# An antibody Fv against a class II glutamine amidotransferase

Charged side chains are comfortable in water. A binder covering a surface rich in them, as this site is, must replace that water with suitable partners while also fitting the nonpolar groups in between. The target is a class II glutamine amidotransferase from an Acidobacteriota bacterium, possibly one domain of the full protein. Every structure and binding effect described here is computed, and none is measured.

Target sequence: MPVRTCARSASPGMSVIETNVHPFVYDRFMWMHNGAVANFERIKRRLRESLKDEFYNMIMGTTDSEHAFALFLNNVRVPFGEARGDDLRASLVETIARLNEWTRAAGILEPSHYNFAVTDGQSIVVSRYSSAAGQPANSLHISRGLRFECLPDGVCDMHTVKAQEQAAAVIVSSERLTDDKDDWLDVPDNHTVTVTPDLNVQVEAINL

Starting Fv: VH: EVQLQQSGAELVKPGASVKLSCTASGFTSDSEPTHWVKQRPEQGLEWIGRINPKSGKTKYDPKFQGKATITADTSSNSAYLQLSSLTSEDTAVYYCSRKDELTTREYWGQGTLVTVSA VL: DIQMTQSPSSLSASLGGKVTITCKASQDVGVVLAWYQHKPGKGPRLLIHYIKVLAPGIPSRFSGSGSGRDYSFSISNLEPEDIATYYCLQYYSLRTFGGGTKLEIK

Predicted structure:
């Protein structure tokens, strides 16, 4: 079984754990994508043309995931230091909406997969989404606790937060990584989950 | 087709034991827990416990500690509920359930009636 | 040990009407609360999980809400097939069903 690890912030806030994807970083944000924008090359120019110069110029590679991140950053409607979890969610949902609009307008019939995770160190927002109507998106799970630990024998645990301990490891993964499946919130198909700094969880439908 | 198939009805005497089975087919993953639920006539539903099929770890409602034993056999995709020292209060329909990881759909077996009668 | 107090234990309503069932938990269960339908001769059926998220294939006339210790479940536009017993379930720590609400339609 592949080992999956948790990143833990030393300052107040939450950590986001990548599954098998490379995270992208800009300013205070970390972004991960599990999936693909179908036939991305056919919408890439349109996406790039929509970006403010700052986010256009941040793109160093060619991948759909990096471009989706730039679009997300472009869609944040408040200064980054003032953004709250609902601001991040709003940008994420708009990013998905734009990608759907452009792929549809290009006549792309292949499904796109928009399992995204983003954090600014204070809030985490994830999406589980597929553009194919009636087909479930790839699975996505969230766990919260004090820390995530895997032993050499492959047994993993999420250690719960005790009253006087600082929070928090938050793991976002395509699979549940611990033996106790009750450690995990299963993200419903076509929903976002927002975890705020006070560790409140909001589960909301993606309505496009 | 995703389904859980449970073993047939049991008529047993007080003090005996019974072992019920629940066989899974068509699930996208074999790592999801199997849960057991009791429904007595004119009573509500009671969660008995569950088993993680990979690790074999179980959890039980305290009311069923010592009464119920849940096991699994991964080679047959089956989970089992053993009830010991049967009394008339064990007369019930017993259900198994399991979630499919990919779709998040929850599936239930058809139920097994256990009747404890002298 | 989380207790779930469900009310009412039974209720009666007319076709096309609306009913509301409540559950009170002995402690905050966060978002991990579900509602089930159970008909005689069939296994229970998940209607709602995470307080308000409809299970696949469940029509939107079913709804859920709540926070903290207090949770509600509603059925609007009642249909004959809604005759059943309804249960809340907390799955924050172990799993505990509420006592059930038997729904009759006149």
């Amino acid at each position: 079984m592949p080992v999956r690890t948790c990143a833990r912030s030393a300052s107040p806030g939450m950590s986001v754990i990548e599954t098998n994807v490379h995270p992208f970083v800009y300013d205070r944000f970390m972004w991960m994508h599990n999936g693909a924008v179908a036939n991305f090359e056919r919408i890439k120019r349109r996406l790039r043309e929509s970006l403010k110069d700052e986010f256009y110029n941040m793109i160093m590679g060619t991948t759909d995931s990096e471009h989706a991140f730039a679009l997300f950053l472009n869609n944040v409607r408040v200064p980054f230091g003032e953004a709250r979890g609902d601001d991040l969610r709003a940008s994420l949902v708009e990013t998905i909406a734009r990608l759907n609009e452009w792929t549809r307008a290009a006549g792309i019939l292949e499904p796109s997969h928009y399992n995204f995770a983003v954090t600014d160190g204070q809030s985490i927002v994830v999406s589980r989404y597929s553009s194919a109507a009636g087909q479930p998106a790839n699975s996505l799970h969230i766990s919260r606790g004090l820390r995530f630990e895997c032993l050499p024998d492959g047994v993993c645990d999420m250690h719960t937060v005790k009253a006087q301990e600082q929070a928090a490891a938050v793991i976002v993964s395509s699979e549940r990584l611990t033996d106790d499946k009750d450690d995990w919130l299963d993200v419903p198909d076509n929903h976002t989950v927002t975890v705020t700094p006070d560790l409140n969880v909001q589960v909301e439908a993606i309505n496009l | 087709e995703v389904q859980l198939q449970q073993s047939g009805a049991e008529l047993v005497k007080p003090g005996a034991s019974v072992k019920l089975s629940c066989t899974a087919s068509g699930f996208t993953s074999d790592s999801e827990p199997t849960h057991w639920v009791k429904q007595r006539p004119e009573q509500g539903l009671e969660w008995i416990g569950r088993i993680n099929p990979k690790s074999g770890k179980t959890k039980y409602d305290p009311k069923f500690q010592g009464k119920a034993t849940i096991t699994a056999d991964t080679s047959s995709n089956s989970a089992y509920l053993q009830l010991s020292s049967l009394t008339s209060e064990d007369t019930a329909v017993y259900y198994c359930s399991r979630k499919d990881e990919l779709t998040t759909r929850e599936y239930w077996g058809q139920g097994t009636l256990v009747t404890v009668s002298a | 040990d989380i207790q779930m107090t469900q009310s009412p234990s039974s209720l009666s309503a007319s076709l096309g009407g609306k009913v509301t069932i409540t559950c009170k938990a002995s402690q905050d269960v966060g978002v991990v609360l579900a509602w089930y339908q159970h008909k005689p001769g069939k296994g229970p059926r998940l209607l709602i999980h995470y307080i308000k998220v409809l299970a696949p294939g469940i029509p939107s006339r079913f709804s859920g809400s709540g926070s903290g210790r207090d949770y509600s479940f509603s059925i609007s536009n009642l249909e004959p097939e809604d005759i059943a017993t309804y249960y809340c379930l907390q799955y924050y720590s172990l799993r505990t069903f509420g006592g059930g609400t038997k729904l009759e339609i006149k």

Binder residues are marked heavy or light and numbered sequentially along each chain, without antibody numbering conventions. Each round is compared with the template, the best design so far. The starting template has no reliably predicted binding position.

## Across the CDR loops

Round 1 combines heavy p.Pro33Ile (CDR-H1) with heavy p.Lys59Ser (CDR-H2) and ranks lower. The changes remove a backbone constraint and a positive charge, but neither design docks convincingly, so contacts offer no explanation.

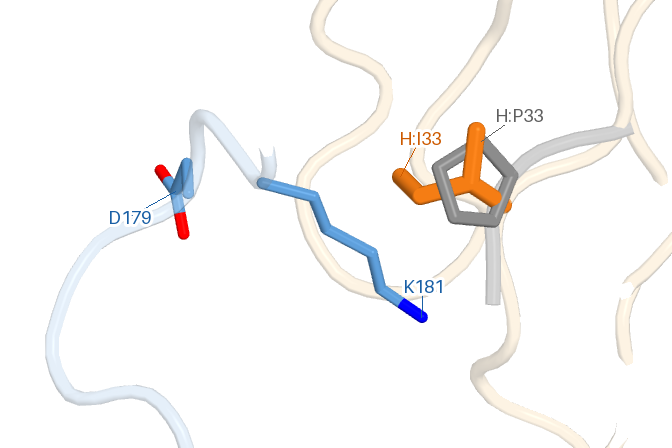
Heavy p.Pro33Ile with target Asp179 and Lys181; close-ups show the old side chain in gray, the new in orange and target residues in blue. Only one of the repeated predictions is pictured each time, with dashes for its possible hydrogen bonds; only those that persist from model to model count as bonds in the text.

In round 2, heavy p.Leu102Trp (CDR-H3) is expected to hurt. Tryptophan offers more surface and demands more room, but with the placement still uncertain, we cannot tell what it meets.

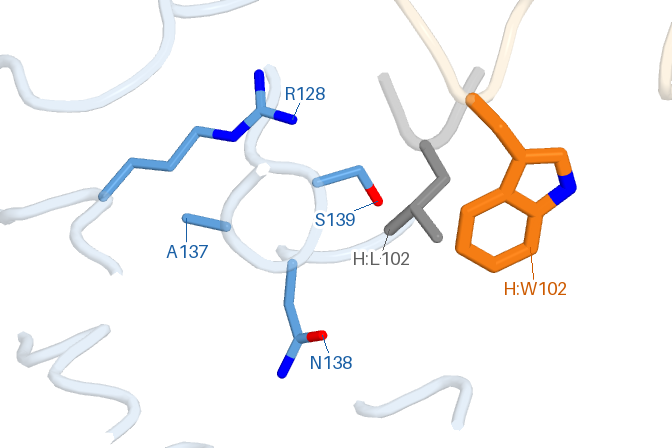
Heavy p.Leu102Trp with target Arg128, Ala137, Asn138 and Ser139.

Light p.Lys52Leu (CDR-L2), in round 3, is predicted to be harmful. Trading a charge for a hydrophobic side chain leaves the docking unresolved.

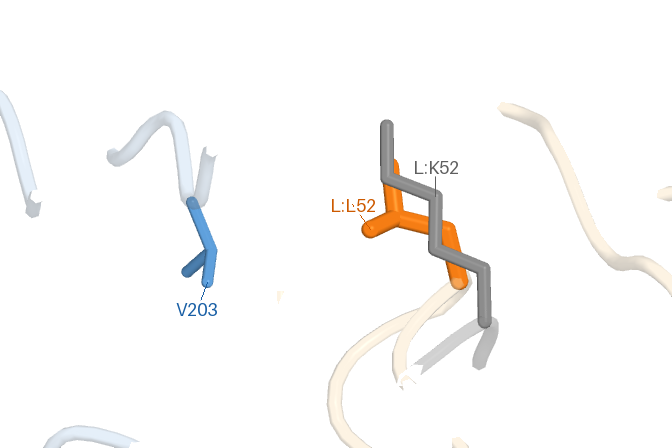
Light p.Lys52Leu with target Val203.

Round 4 brings heavy p.Glu32Asp (CDR-H1), heavy p.Ser55Thr (CDR-H2) and light p.Lys52Pro, and ranks lower. A shorter acid, an added methyl group and a stiffer backbone yield no trustworthy complex to interpret. The starting design remains the template.

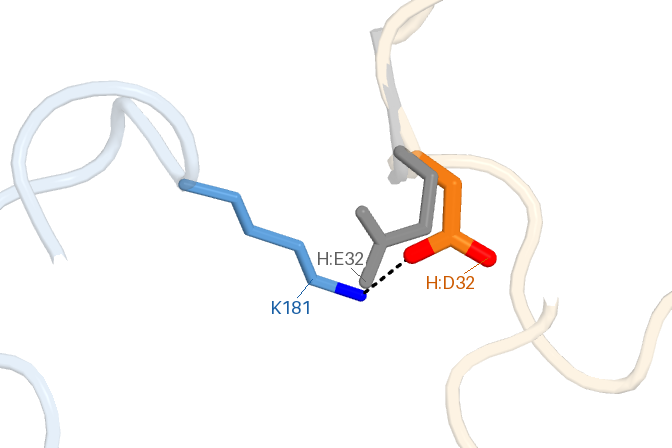
Heavy p.Glu32Asp with target Lys181, the old binder overlaid on the new pose.

## CDR-L3 and CDR-L1

In round 5, light p.Arg95Trp (CDR-L3) ranks higher and enters the template. The Fv now has an interpretable position, yet the tryptophan makes no consistent contact with the target. Any benefit may be indirect, perhaps through supporting nearby loops.

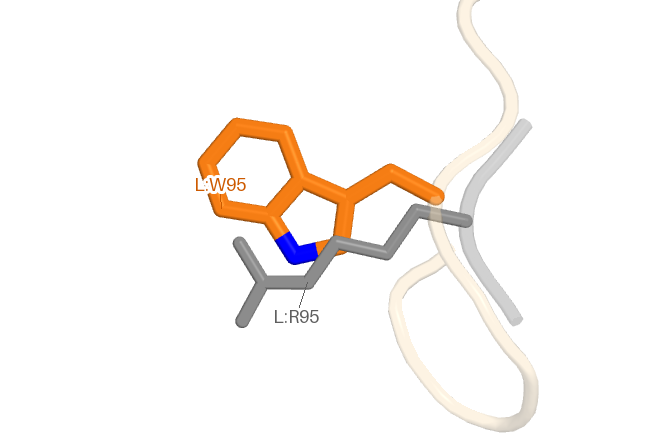
Light p.Arg95Trp, with no target residue close enough to draw.

Round 6 makes light p.Val32Asp (CDR-L1), which is expected to help greatly and is kept. The valine had no stable partner, whereas the aspartate forms a salt bridge with target Arg144. Hydrogen bonds also appear from heavy Glu101 to target Ser139 and from the light Leu94 backbone to target Asp182. Pairing opposite charges plausibly anchors the loop and settles the wider interface.

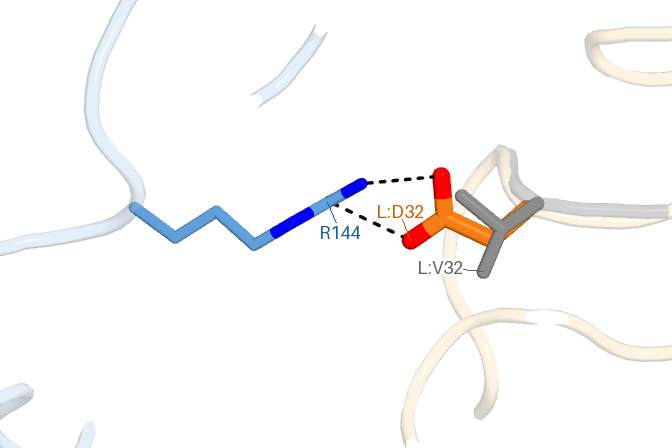
Light p.Val32Asp with target Arg144.

Next door, round 7's light p.Val31Met ranks far lower. Valine rests against target Val201, while the longer methionine lies against target Val203. Light Tyr50 loses its own contact with Val203, and heavy Glu32 its salt bridge to target Lys181. The extra length seems to displace a neighbour, even though the chemistry remains hydrophobic.

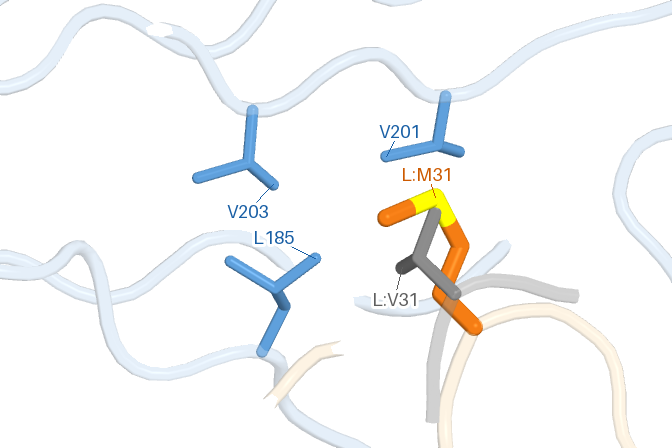
Light p.Val31Met with target Leu185, Val201 and Val203.

## The first and third heavy loops, and CDR-L1

Round 8 pairs heavy p.Ser31Leu (CDR-H1) with heavy p.Glu101Leu (CDR-H3) and is predicted to be very harmful. The serine only grazed target Arg176, but the glutamate hydrogen-bonded to target Ser139 and His141. With both leucines, the Fv no longer docks reliably. A leucine side chain cannot hydrogen-bond, making heavy 101 the likelier cause, though the changes are not separated.

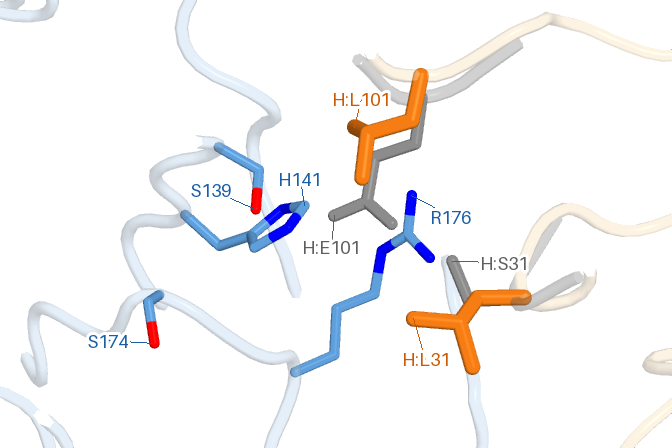
Heavy p.Glu101Leu and p.Ser31Leu with target Ser139, His141, Ser174 and Arg176, the variant overlaid on the earlier pose.

Heavy p.Thr104Asp (CDR-H3) and light p.Gly30Ser (CDR-L1) are together expected to help in round 9, and both join the template. Where threonine merely brushed target Arg128, aspartate forms a salt bridge and also hydrogen-bonds to the backbone of target Asp189. The serine adds only a faint touch on target Val201, which glycine lacked. The new charge pair is the plausible source of the gain, despite heavy Lys99 now lying near the like-charged target Arg176.

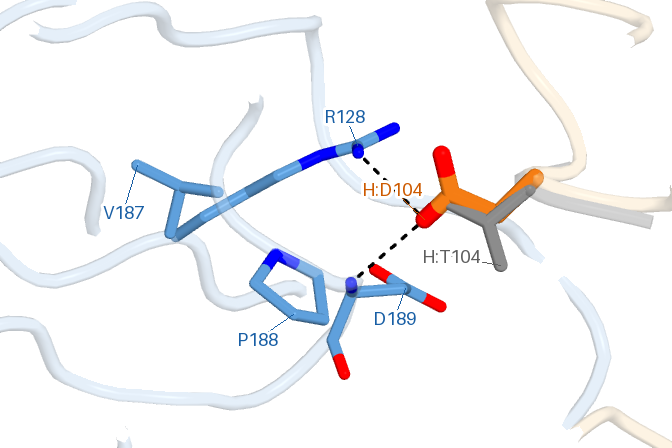
Heavy p.Thr104Asp with target Arg128, Val187, Pro188 and Asp189.

Round 10 tests light p.Val31Phe, and the design ranks much lower. Phenylalanine keeps valine's contact with target Val201 and extends to target Arg144 and Leu185, so touching more is no guarantee of fitting better. Taken with methionine, this suggests a space suited to a compact side chain.

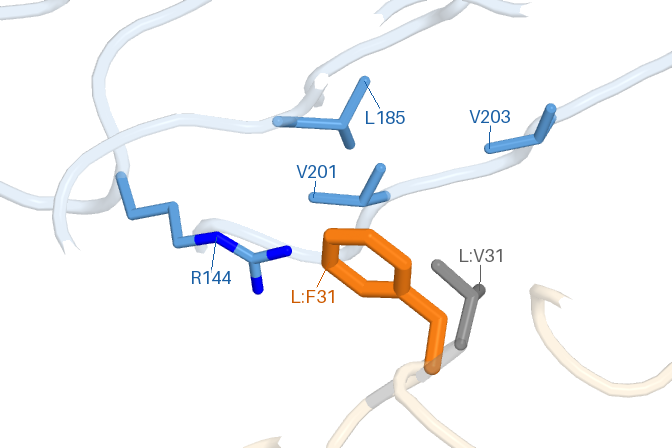
Light p.Val31Phe with target Arg144, Leu185, Val201 and Val203.

## The heavy loops and their light-chain neighbours

In round 11, heavy p.Pro33Asn with heavy p.Ser55Arg is expected to hurt badly. Proline sat against target Lys181, whereas asparagine scarcely reaches it or Asp182. Arginine keeps serine's contact with target Asp179 and adds a salt bridge, but heavy Lys57 loses its bridge to that same residue. Heavy Glu101 also leaves target Ser139. The variant appears to exchange one charge pair for another while loosening the fit.

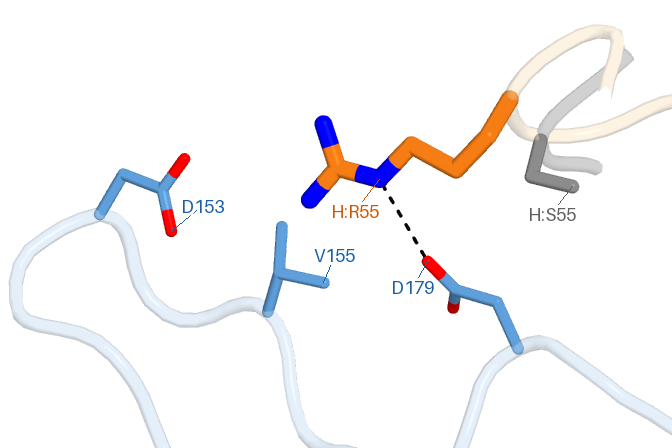
Heavy p.Ser55Arg with target Asp153, Val155 and Asp179.

Round 12's heavy p.Arg105Phe (CDR-H3) is predicted to be harmless, with no clear gain, so the template stays. Neither side chain engages the target consistently. The bridge from heavy Lys57 to target Asp179 disappears here too, suggesting that its loss alone does not explain round 11.

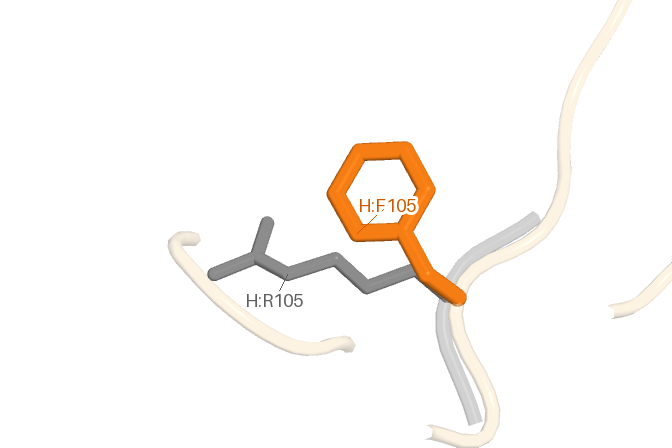
Heavy p.Arg105Phe, with no target residue close enough to draw.

Round 13 combines heavy p.Lys59Arg, light p.Tyr50Glu (CDR-L2) and light p.Tyr92Val (CDR-L3), and ranks far lower. In the template, heavy Lys59 pairs with target Asp180 and light Tyr92 leans on target Arg144. Light Tyr50 covers target Leu185, Asp186, Pro188 and Val203 and hydrogen-bonds to the Asp186 backbone. The variant has no dependable placement. Putting an acid on this largely nonpolar patch, beside an aspartate, is the leading suspect, although any of the changes could contribute.

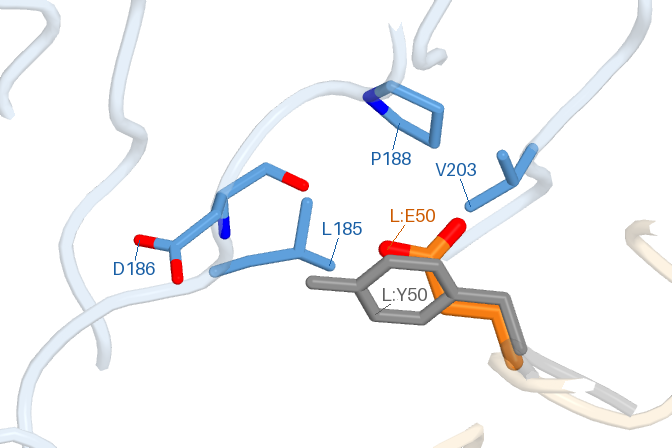
Light p.Tyr50Glu with target Leu185, Asp186, Pro188 and Val203, the variant overlaid on the earlier pose.

## CDR-H3, CDR-L3 and nearby loops

For round 14, heavy p.Asp100Glu (CDR-H3), heavy p.Leu102Ile and light p.Tyr92Arg are jointly predicted to be helpful, and all are carried forward. Neither acid at heavy 100 has a steady target partner. Isoleucine preserves leucine's packing against target Pro136 and its backbone hydrogen bond to target Arg128. Like the tyrosine, the arginine lies against target Arg144, and it adds a hydrogen bond to the target Asp182 backbone. The heavy Ser31 backbone also bonds to target Arg176. These additions may outweigh the repulsion between the arginines, perhaps eased by light Asp32, but no single change can be credited.

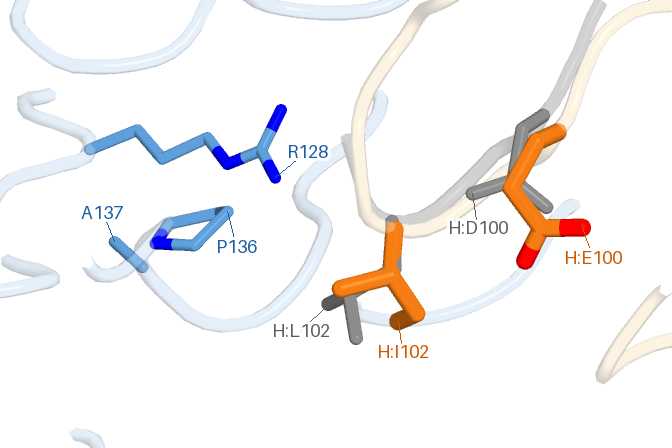
Heavy p.Leu102Ile and p.Asp100Glu with target Arg128, Pro136 and Ala137.

Heavy p.Asn52Phe (CDR-H2), light p.Tyr91Ile and light p.Leu94Phe (both CDR-L3) make up round 15, which is expected to hurt considerably. At heavy 52, a hydrogen bond to the target Asp179 backbone gives way to a ring lying across Asp179, Asp180 and Lys181. Light 91 only skims target Asp182 either way, and light 94 loses its backbone bond to it. Heavy Lys59 replaces heavy Arg50 as that aspartate's salt-bridge partner, while heavy Ile102 and light Arg92 lose their packing. Bulky nonpolar rings probably suit this charged stretch poorly.

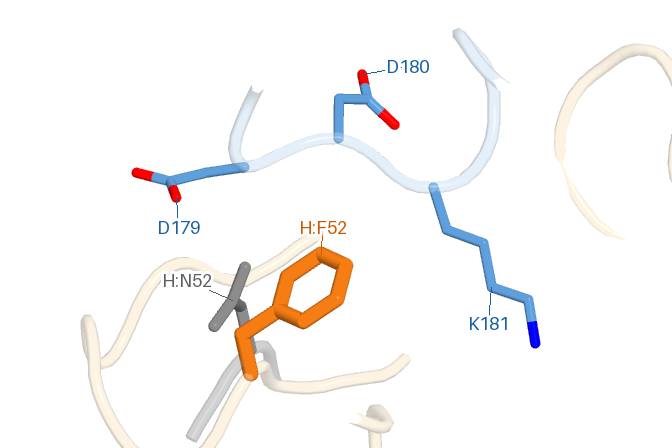
Heavy p.Asn52Phe with target Asp179, Asp180 and Lys181.

In round 16, heavy p.Asp104Glu ranks about level and is not adopted. Either acid bridges to target Arg128, so charge seems to matter more than length here. Heavy Ser31 loses its bond to target Arg176, and heavy Glu32 moves away from both the attractive target Lys181 and the repulsive Asp186, with little net effect.

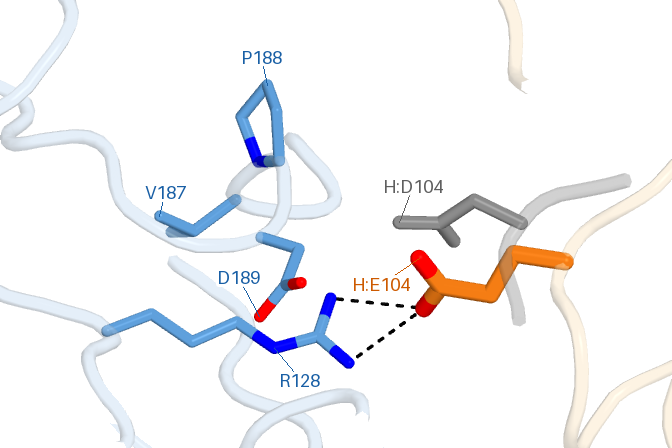
Heavy p.Asp104Glu with target Arg128, Val187, Pro188 and Asp189.

Round 17 makes heavy p.Lys99Tyr (CDR-H3), light p.Asp32Glu and light p.Ser93Met (CDR-L3), a set predicted to be strongly harmful. The lysine bridged to target Asp186, despite sitting near target Arg176 and Lys181, whereas tyrosine only grazes target Arg128. Light 32 retains its bridge to target Arg144, and light 93 stays marginal at target Asp182. Contacts shift elsewhere: heavy Ser31 and Lys57 lose their bonds, while others form, including a bridge from light Lys52 to target Glu204. Losing the partner for Asp186 is a reasonable explanation, though it is not isolated.

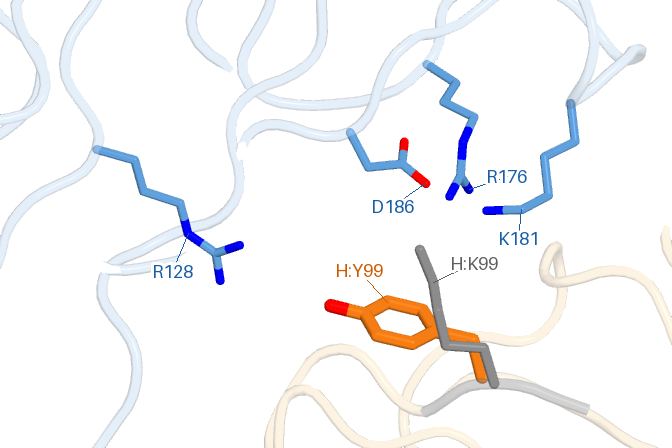
Heavy p.Lys99Tyr with target Arg128, Arg176, Lys181 and Asp186.

## The whole interface

The best design comes from round 14. It carries heavy p.Asp100Glu, p.Leu102Ile and p.Thr104Asp, with light p.Gly30Ser, p.Val32Asp, p.Tyr92Arg and p.Arg95Trp. It ranks far above the start, and its interface is predicted with confidence.

Best design: VH: EVQLQQSGAELVKPGASVKLSCTASGFTSDSEPTHWVKQRPEQGLEWIGRINPKSGKTKYDPKFQGKATITADTSSNSAYLQLSSLTSEDTAVYYCSRKEEITDREYWGQGTLVTVSA VL: DIQMTQSPSSLSASLGGKVTITCKASQDVSVDLAWYQHKPGKGPRLLIHYIKVLAPGIPSRFSGSGSGRDYSFSISNLEPEDIATYYCLQYRSLWTFGGGTKLEIK

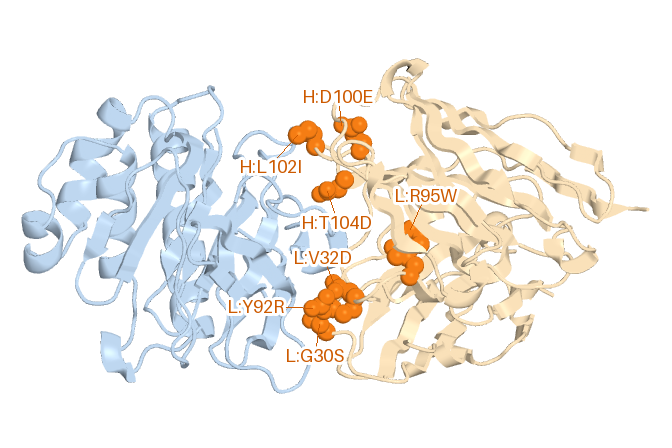
The final complex, with the target pale blue, the binder pale orange and side chains that differ from the start as orange spheres.

The predictions favor acids facing the target's arginines: aspartate at light 32 for Arg144, the best-supported single choice, and aspartate or glutamate at heavy 104 for Arg128. In the model, heavy Glu32 also pairs with target Arg176 and Lys181. The target's aspartates take basic partners, with heavy Arg50, Lys57 and Lys59 along Asp179, Asp180 and Asp182, and heavy Lys99 at Asp186. Heavy Asn52, heavy Glu101 and light Arg92 supply hydrogen bonds, though these roles are inferred from combined changes.

For packing, the predictions favor a compact valine at light 31 against target Val201 and Val203, and tyrosine at light 50 across target Leu185 and Pro188. Leucine or isoleucine at heavy 102 fits against target Pro136, and proline at heavy 33 against target Lys181. Tryptophan is favored at light 95 without direct contact. The predictions argue against enlarging light 31 and, less conclusively, against charging light 50 or replacing the polar partners at heavy 52, 99 and 101 with bulky, largely nonpolar side chains.